Interviewer: The target is 3-mercaptopyruvate sulfurtransferase from Chryseobacterium: MTPIISAFDLKNLTENLVILDARAGKDAYHNYLIKHIKEARFIDLDKDLAEIGEDAAFGGRHPLPNIKKFGETISLLGISENSHIVVYDDKNGSNAASRTWWMLKSFGLKNVQVLDGGIQIAEKEGLKFSSGEETFQKSELLKTKNWLLPISSL

The starting minibinder is: MISLEELFEFYIERFSYADSDDERKELYRELAERIRENFPDDPHARALAEKVAKAAENVEKGPPRTLREFLEILEEYFERLEEEEEEEERRRR

Co-folded model of the target and the binder:
Amino acid sequence: MTPIISAFDLKNLTENLVILDARAGKDAYHNYLIKHIKEARFIDLDKDLAEIGEDAAFGGRHPLPNIKKFGETISLLGISENSHIVVYDDKNGSNAASRTWWMLKSFGLKNVQVLDGGIQIAEKEGLKFSSGEETFQKSELLKTKNWLLPISSL
Amino acid sequence: MISLEELFEFYIERFSYADSDDERKELYRELAERIRENFPDDPHARALAEKVAKAAENVEKGPPRTLREFLEILEEYFERLEEEEEEEERRRR
């Protein structure tokens, strides 16, 4: 699967679609509540990484705890093994969306794409938008097939 | 010694803080140099460094840009990892 999707092609996706808003920074969640691509779910990867850092005393020696926390985030976002995941940010897909893509791929999810041009191009191309929180069902916890996330003790 | 995975993780994070096409171009150049320095005798790493260096030349000015070339390089890397795991699984059977 190509790692990039256009806003035009995103408009035509329907099956198993999960859209992730990966905007980062102190105002990111507030900006999400103001306006986001319709049905997009908010992900704060910096928060998840900070929680992983709390286990720094174990370094890469206990990779299961790090992947377990990320797997819980995946479940809370309602992502399943068959989900078609599209991630966007507000930096043309070159910022937190690309980092989120890396983490999802490293977790073992295969159908992951970054939205070309981010939220700004989505708006110009006429995607629908919403405000407030979205409702969705969480999924069962996923198990990775492999450790694709780098494990280093430098 | 740093692994290729560690270099990729380090640079995907640095790309996430880049604010201009000039910064992104410089990050591609730095990554290509770091691959060459750390894996000078690895033909696969040399080929990868060449792709990364060409990505710096393709940083386009104008409408918003995604890190297309970098993500495509990483996707090929993940596909190779999956093929290697499938081969190892077959050998165990």
């Amino acid at each position: 699967m190509t790692p990039i999707i256009s806003a035009f092609d995103l408009k035509n996706l329907t099956e198993n679609l999960v859209i992730l808003d990966a905007r980062a920074g102190k105002d990111a969640y507030h900006n999400y509540l103001i306006k986001h691509i319709k049905e997009a779910r908010f992900i704060d990867l910096d928060k998840d990484l900070a929680e992983i850092g709390e286990d720094a005393a174990f370094g890469g020696r206990h990779p299961l705890p790090n992947i377990k926390k990320f797997g819980e985030t995946i479940s809370l976002l309602g992502i399943s093994e068959n989900s078609h995941i599209v991630v966007y940010d507000d930096k043309n897909g070159s910022n937190a969306a690309s980092r989120t893509w890396w983490m999802l791929k490293s977790f073992g999810l295969k159908n992951v794409q970054v939205l070309d041009g981010g939220i700004q191009i989505a708006e110009k191309e006429g995607l629908k938008f919403s405000s407030g929180e979205e409702t969705f069902q969480k999924s069962e916890l996923l198990k990775t097939k492999n450790w694709l996330l780098p494990i280093s003790s430098l | 010694m740093i692994s290729l995975e560690e270099l990729f993780e380090f640079y995907i994070e640095r790309f996430s803080y880049a604010d201009s096409d000039d910064e992104r171009k410089e990050l591609y150049r730095e990554l290509a140099e770091r691959i060459r320095e750390n894996f000078p005798d690895d033909p696969h790493a040399r080929a990868l460094a060449e792709k990364v260096a060409k990505a710096a030349e393709n940083v386009e000015k104008g409408p918003p840009r995604t890190l297309r070339e970098f993500l495509e390089i990483l996707e090929e890397y993940f596909e190779r990892l999956e093929e290697e795991e499938e081969e190892e699984e077959r050998r165990r059977r």

Designer: All structures and binding effects here come from computation, not measurement.

Interviewer: What does L71->I do in the binder's helix 4?

Designer: L71 rests against target P3, I4, W101 and V114. With isoleucine, predicted affinity decreases. It gains target S98 but loses V114, suggesting that shape matters here as well as hydrophobicity.

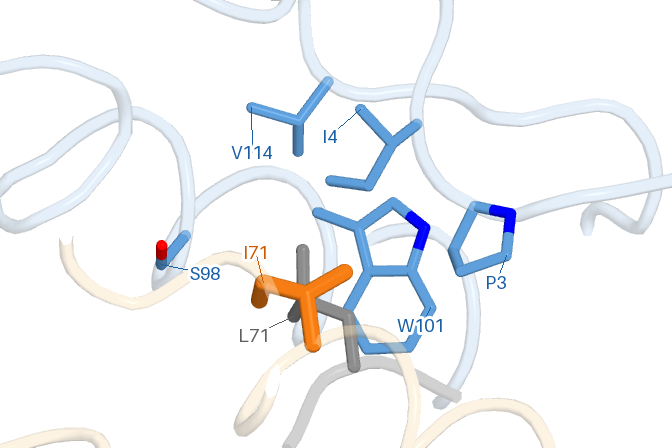
L71->I, with the old side chain gray, the new one orange, and target P3, I4, S98, W101 and V114 blue. These views use one predicted model apiece and draw its polar contacts as dashes; the description keeps to bonds found in a majority of the models.

Interviewer: What about I12->M + L74->E?

Designer: I12, in helix 1, touches target S98 and W102; L74, in helix 4, touches W101 and W102. The pair is predicted to weaken binding greatly. No reliable bound arrangement emerges, and this variant cannot separate the two substitutions.

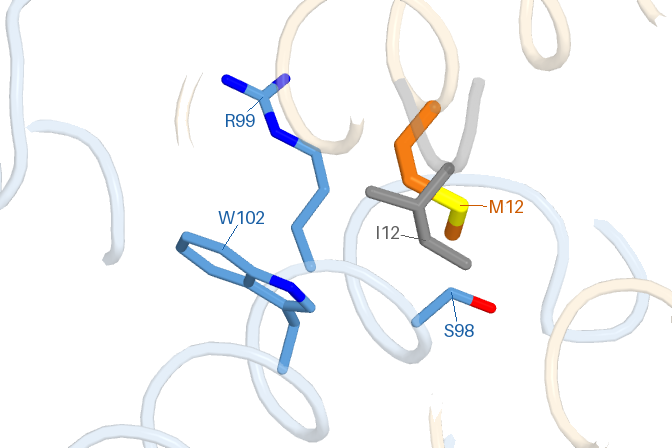
I12->M beside target S98, R99 and W102.

Interviewer: And F78->E?

Designer: F78, in helix 4, covers target W101, W102, K105 and S106. Predicted affinity decreases sharply, and the binder's placement becomes uncertain. A charged carboxylate probably suits the two tryptophans far less than an aromatic ring does.

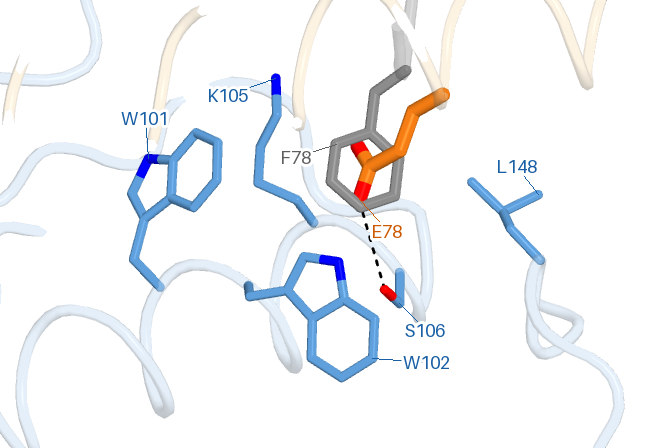
F78->E near target W101, W102, K105 and S106.

Interviewer: How does T66->A + E85->N fare?

Designer: Both sit in helix 4, where T66 has no lasting target contact and E85 meets target N146. Predicted affinity is essentially unchanged. The binder shifts, A66 stays uninvolved and N85 grazes target L148, so both positions seem peripheral.

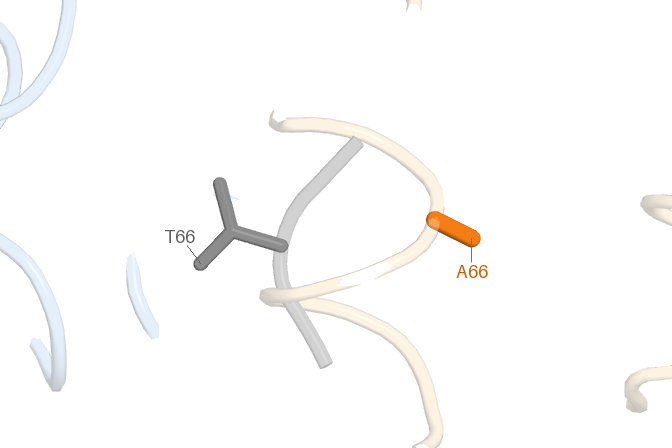
T66->A, with the old binder overlaid on the new pose and no target residue nearby.

Interviewer: What happens with L74->E alone?

Designer: Replacing the leucine against target W101 and W102 gives a much poorer predicted binder, with no dependable placement. This substitution could by itself explain the earlier pair's result, probably because burying a charge costs it favorable interactions with water.

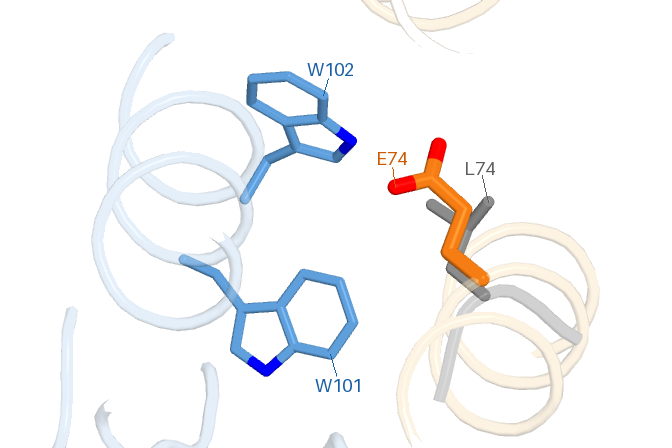
L74->E beside target W101 and W102.

Interviewer: And P64->R?

Designer: P64, early in helix 4, only brushes target N92. Predicted affinity increases greatly, and this variant replaces the starting design as the reference. R64 lies against target N92 and G117 and forms a salt bridge with D116, while binder E5 gains contact with W102. The long, positive side chain plausibly reaches an acidic partner that proline cannot.

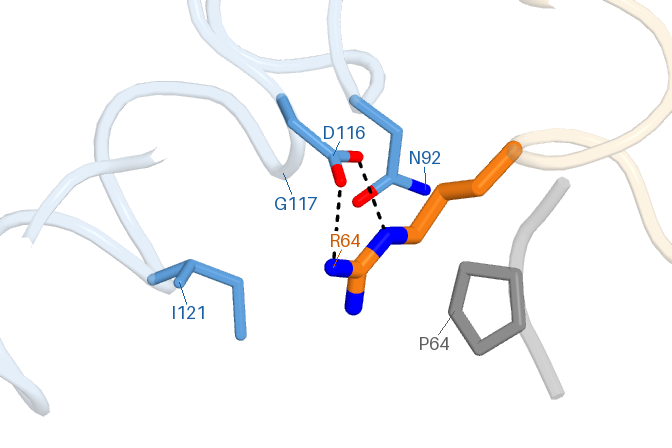
P64->R near target N92, D116 and G117, with the old binder overlaid on the new pose.

Interviewer: What comes of E9->S + L67->T?

Designer: E9, in helix 1, touches target W102; L67, in helix 4, touches I4, G93 and S94. Predicted binding holds level, so neither is kept. S9 hydrogen-bonds to W102, T67 retains only S94, and binder E13 gains a salt bridge to target R99. Gains may offset losses.

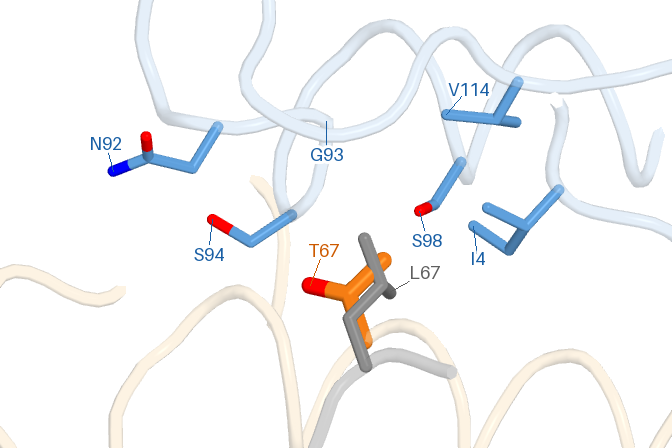
L67->T near target I4, G93 and S94.

Interviewer: How about I12->V + F15->L in helix 1?

Designer: In the reference, I12 contacts target S98, R99 and W102, while F15 skims S94. The pair is expected to enhance affinity and joins R64 in the reference. V12 keeps R99 and W102, L15 grazes N95, and binder E13 and S16 gain contacts with R99. Smaller side chains may let the helix settle closer, though neither substitution can be credited alone.

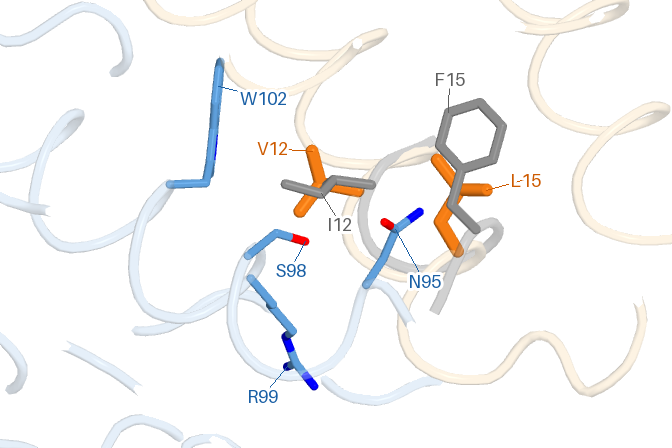
I12->V + F15->L near target N95, S98, R99 and W102.

Interviewer: What does F78->L + E85->N do?

Designer: F78 spans target W101, W102, K105 and S106, and E85 now brushes W147. This is a poorer predicted binder. L78 reaches target L148 but loses W101 and S106, while N85 grazes L148. Since E85->N appeared in a neutral pair, losing the broad ring is the likelier cause.

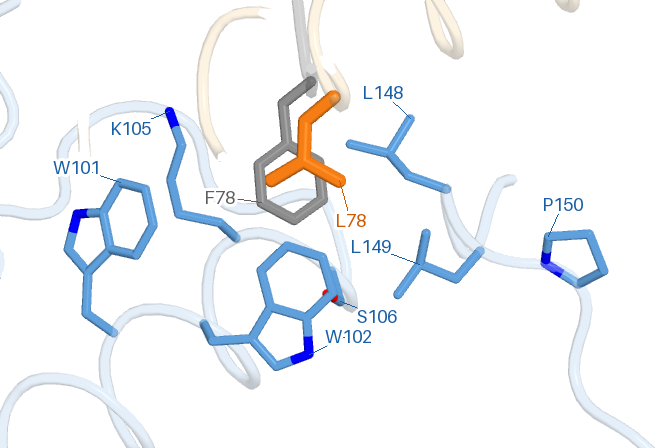
F78->L among target W101, W102, K105, S106 and L148.

Interviewer: And Y17->K?

Designer: Y17, in helix 1, hydrogen-bonds to target D46 and R99. Lysine is expected to reduce affinity. It finds no stable partner, the binder shifts, and binder V12 and E13 stop packing against R99. Tyrosine probably helps anchor this helix, whereas lysine's charge may be unwelcome beside arginine.

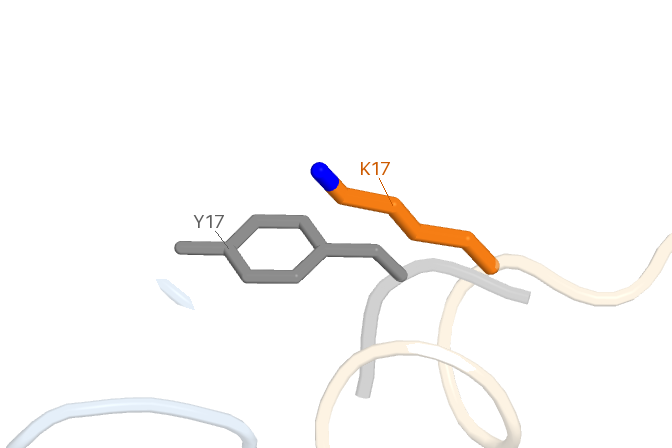
Y17->K, with the old binder overlaid on the new pose and no target residue nearby.

Interviewer: What about S3->T + E5->F?

Designer: S3, in the binder's opening loop, has no regular partner; E5, in helix 1, touches target W102 and P150. Predicted affinity decreases steeply. Both new residues meet target L64, and F5 also touches W102, M103 and L149. The binder moves, however, and its V12 and E13 lose target R99, which may outweigh those gains.

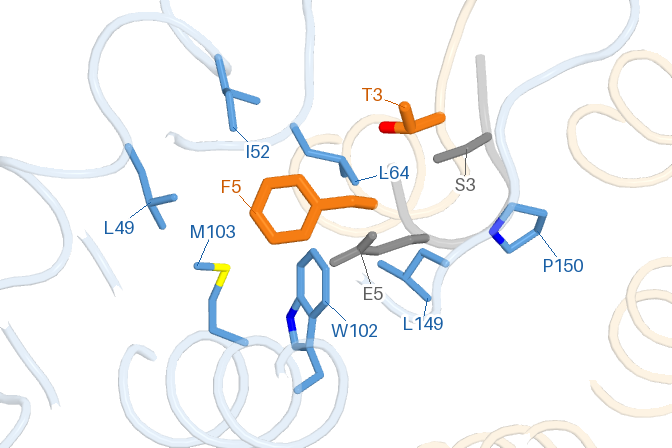
S3->T + E5->F near target L64, W102, M103 and L149, with the old binder overlaid on the new pose.

Interviewer: How does L71->Y fare?

Designer: L71 still sits among target P3, I4, W101 and V114. Tyrosine is predicted to weaken binding. It keeps those partners and hydrogen-bonds to the target backbone at G93 and S98, but the binder shifts and its E13 loses the salt bridge to R99. As with isoleucine, the site seems to prefer leucine's shape.

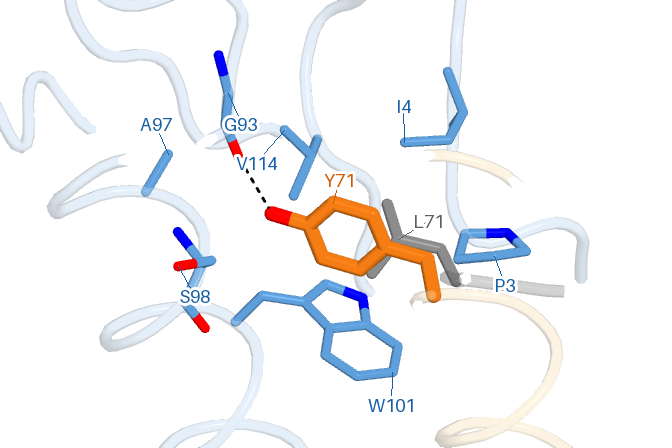
L71->Y among target P3, I4, G93, S98, W101 and V114.

Interviewer: And Y17->D + F78->S?

Designer: Y17 links target D46 and R99, while F78 covers W101, W102, K105 and S106. The variant is a far poorer predicted binder. D17 merely brushes target N95, and S78 hardly reaches K105. Both short side chains abandon contacts, so both may contribute.

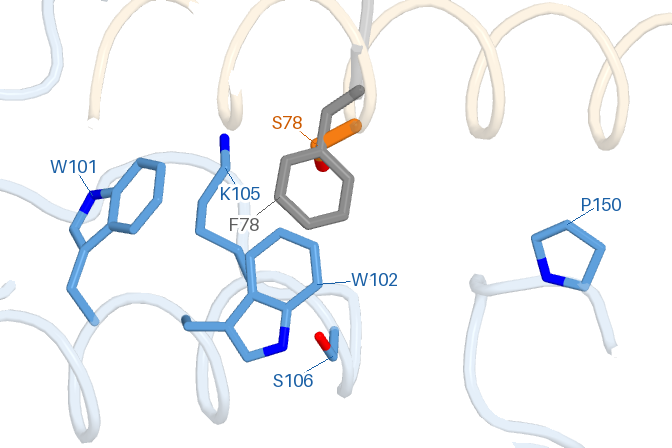
F78->S near target W101, W102, K105 and S106.

Interviewer: What happens with E5->F alone?

Designer: Replacing the glutamate against target W102 and P150 is expected to reduce affinity greatly, even without S3->T. F5 contacts target L64, W102, M103, S106, W147 and L149, yet the binder again moves and its V12 and E13 lose R99. Accommodating the ring apparently pulls the helix away from more useful interactions.

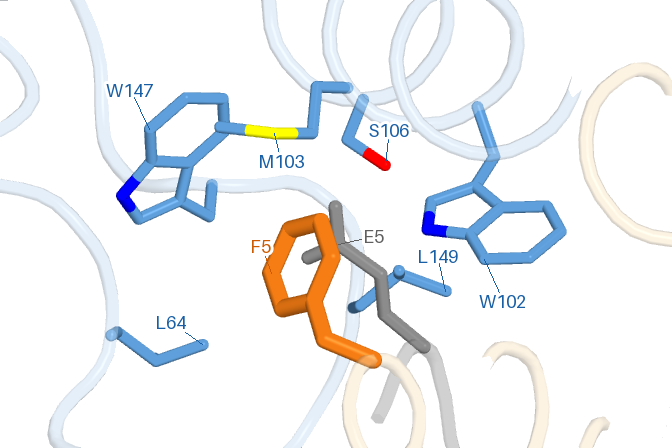
E5->F near target L64, W102, M103 and W147, with the old binder overlaid on the new pose.

Interviewer: What comes of L67->T + E85->N?

Designer: L67 lies against target I4 and S94, and E85 skims W147. Predicted affinity stays about the same. T67 keeps only S94, while N85 hydrogen-bonds to the W147 backbone. That bond may add little because water can satisfy the same groups.

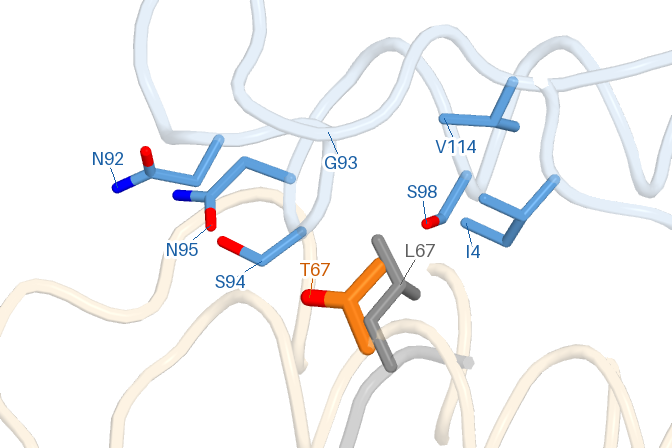
L67->T near target I4, S94 and N95.

Interviewer: How about F10->Q + E13->N?

Designer: In helix 1, F10 has no persistent target contact and E13 forms a salt bridge with target R99. Expected affinity is little changed. Q10 remains uninvolved and N13 hydrogen-bonds to R99, suggesting that a neutral polar partner can suffice.

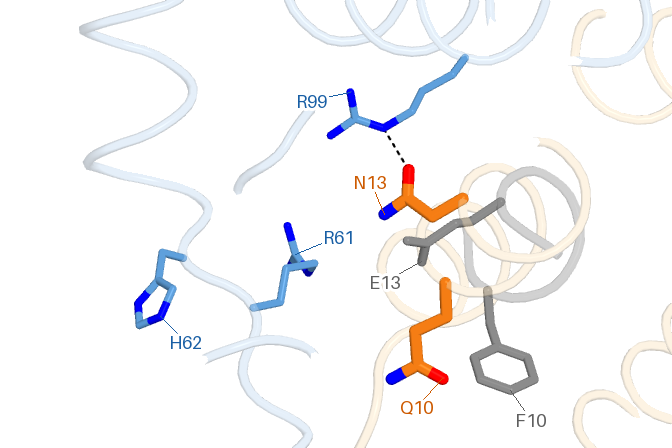
F10->Q + E13->N with target R61, H62 and R99.

Interviewer: And L67->T alone?

Designer: Exchanging the leucine against target I4 and S94 makes no appreciable difference to predicted binding. T67 retains S94 alone, while binder A18 gains a backbone hydrogen bond to target N95. The lost I4 contact appears dispensable, and the reference stands.

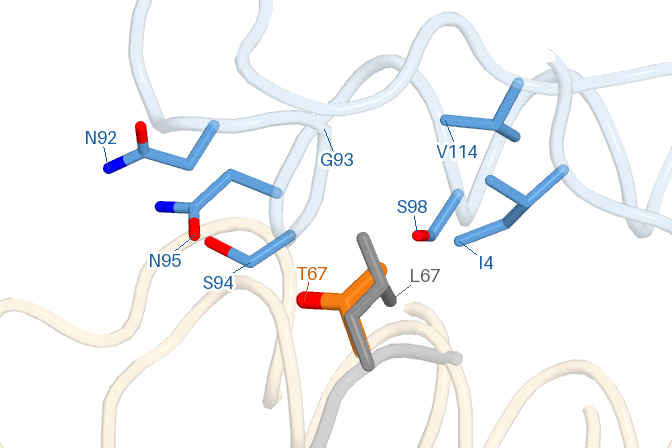
L67->T beside target I4, S94 and N95.

Interviewer: Which design is best overall?

Designer: The one carrying P64->R + I12->V + F15->L, a far better predicted binder than the start: MISLEELFEFYVERLSYADSDDERKELYRELAERIRENFPDDPHARALAEKVAKAAENVEKGPRRTLREFLEILEEYFERLEEEEEEEERRRR

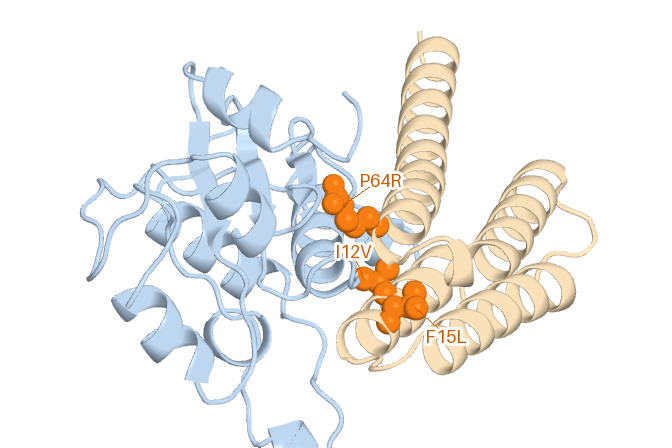
The final complex, with the target pale blue, the binder pale orange and the substituted side chains as orange spheres.

Interviewer: What does this target want from a binder?

Designer: The predictions favor a closely fitted hydrophobic core on helix 4: leucine at 71 against target P3, I4, W101 and V114, with leucine at 74 and phenylalanine at 78 over W101 and W102. Complementary charges flank it, notably arginine at 64 facing target D116. Binder R68, E75 and E82 also pair with target D116, K105 and K110, respectively, though no variant tests them.

On helix 1, they favor valine at 12 together with leucine at 15, a polar partner for target R99 at 13, and tyrosine at 17 bridging D46 and R99. Binder positions 9, 10, 66, 67 and 85 appear tolerant of the substitutions tried.

They argue against acidic residues at 74 or 78, smaller side chains at 78, reshaping 71, a charge at 17 and phenylalanine at 5. Extra local contacts seem a poor trade when they displace the rest of the interface.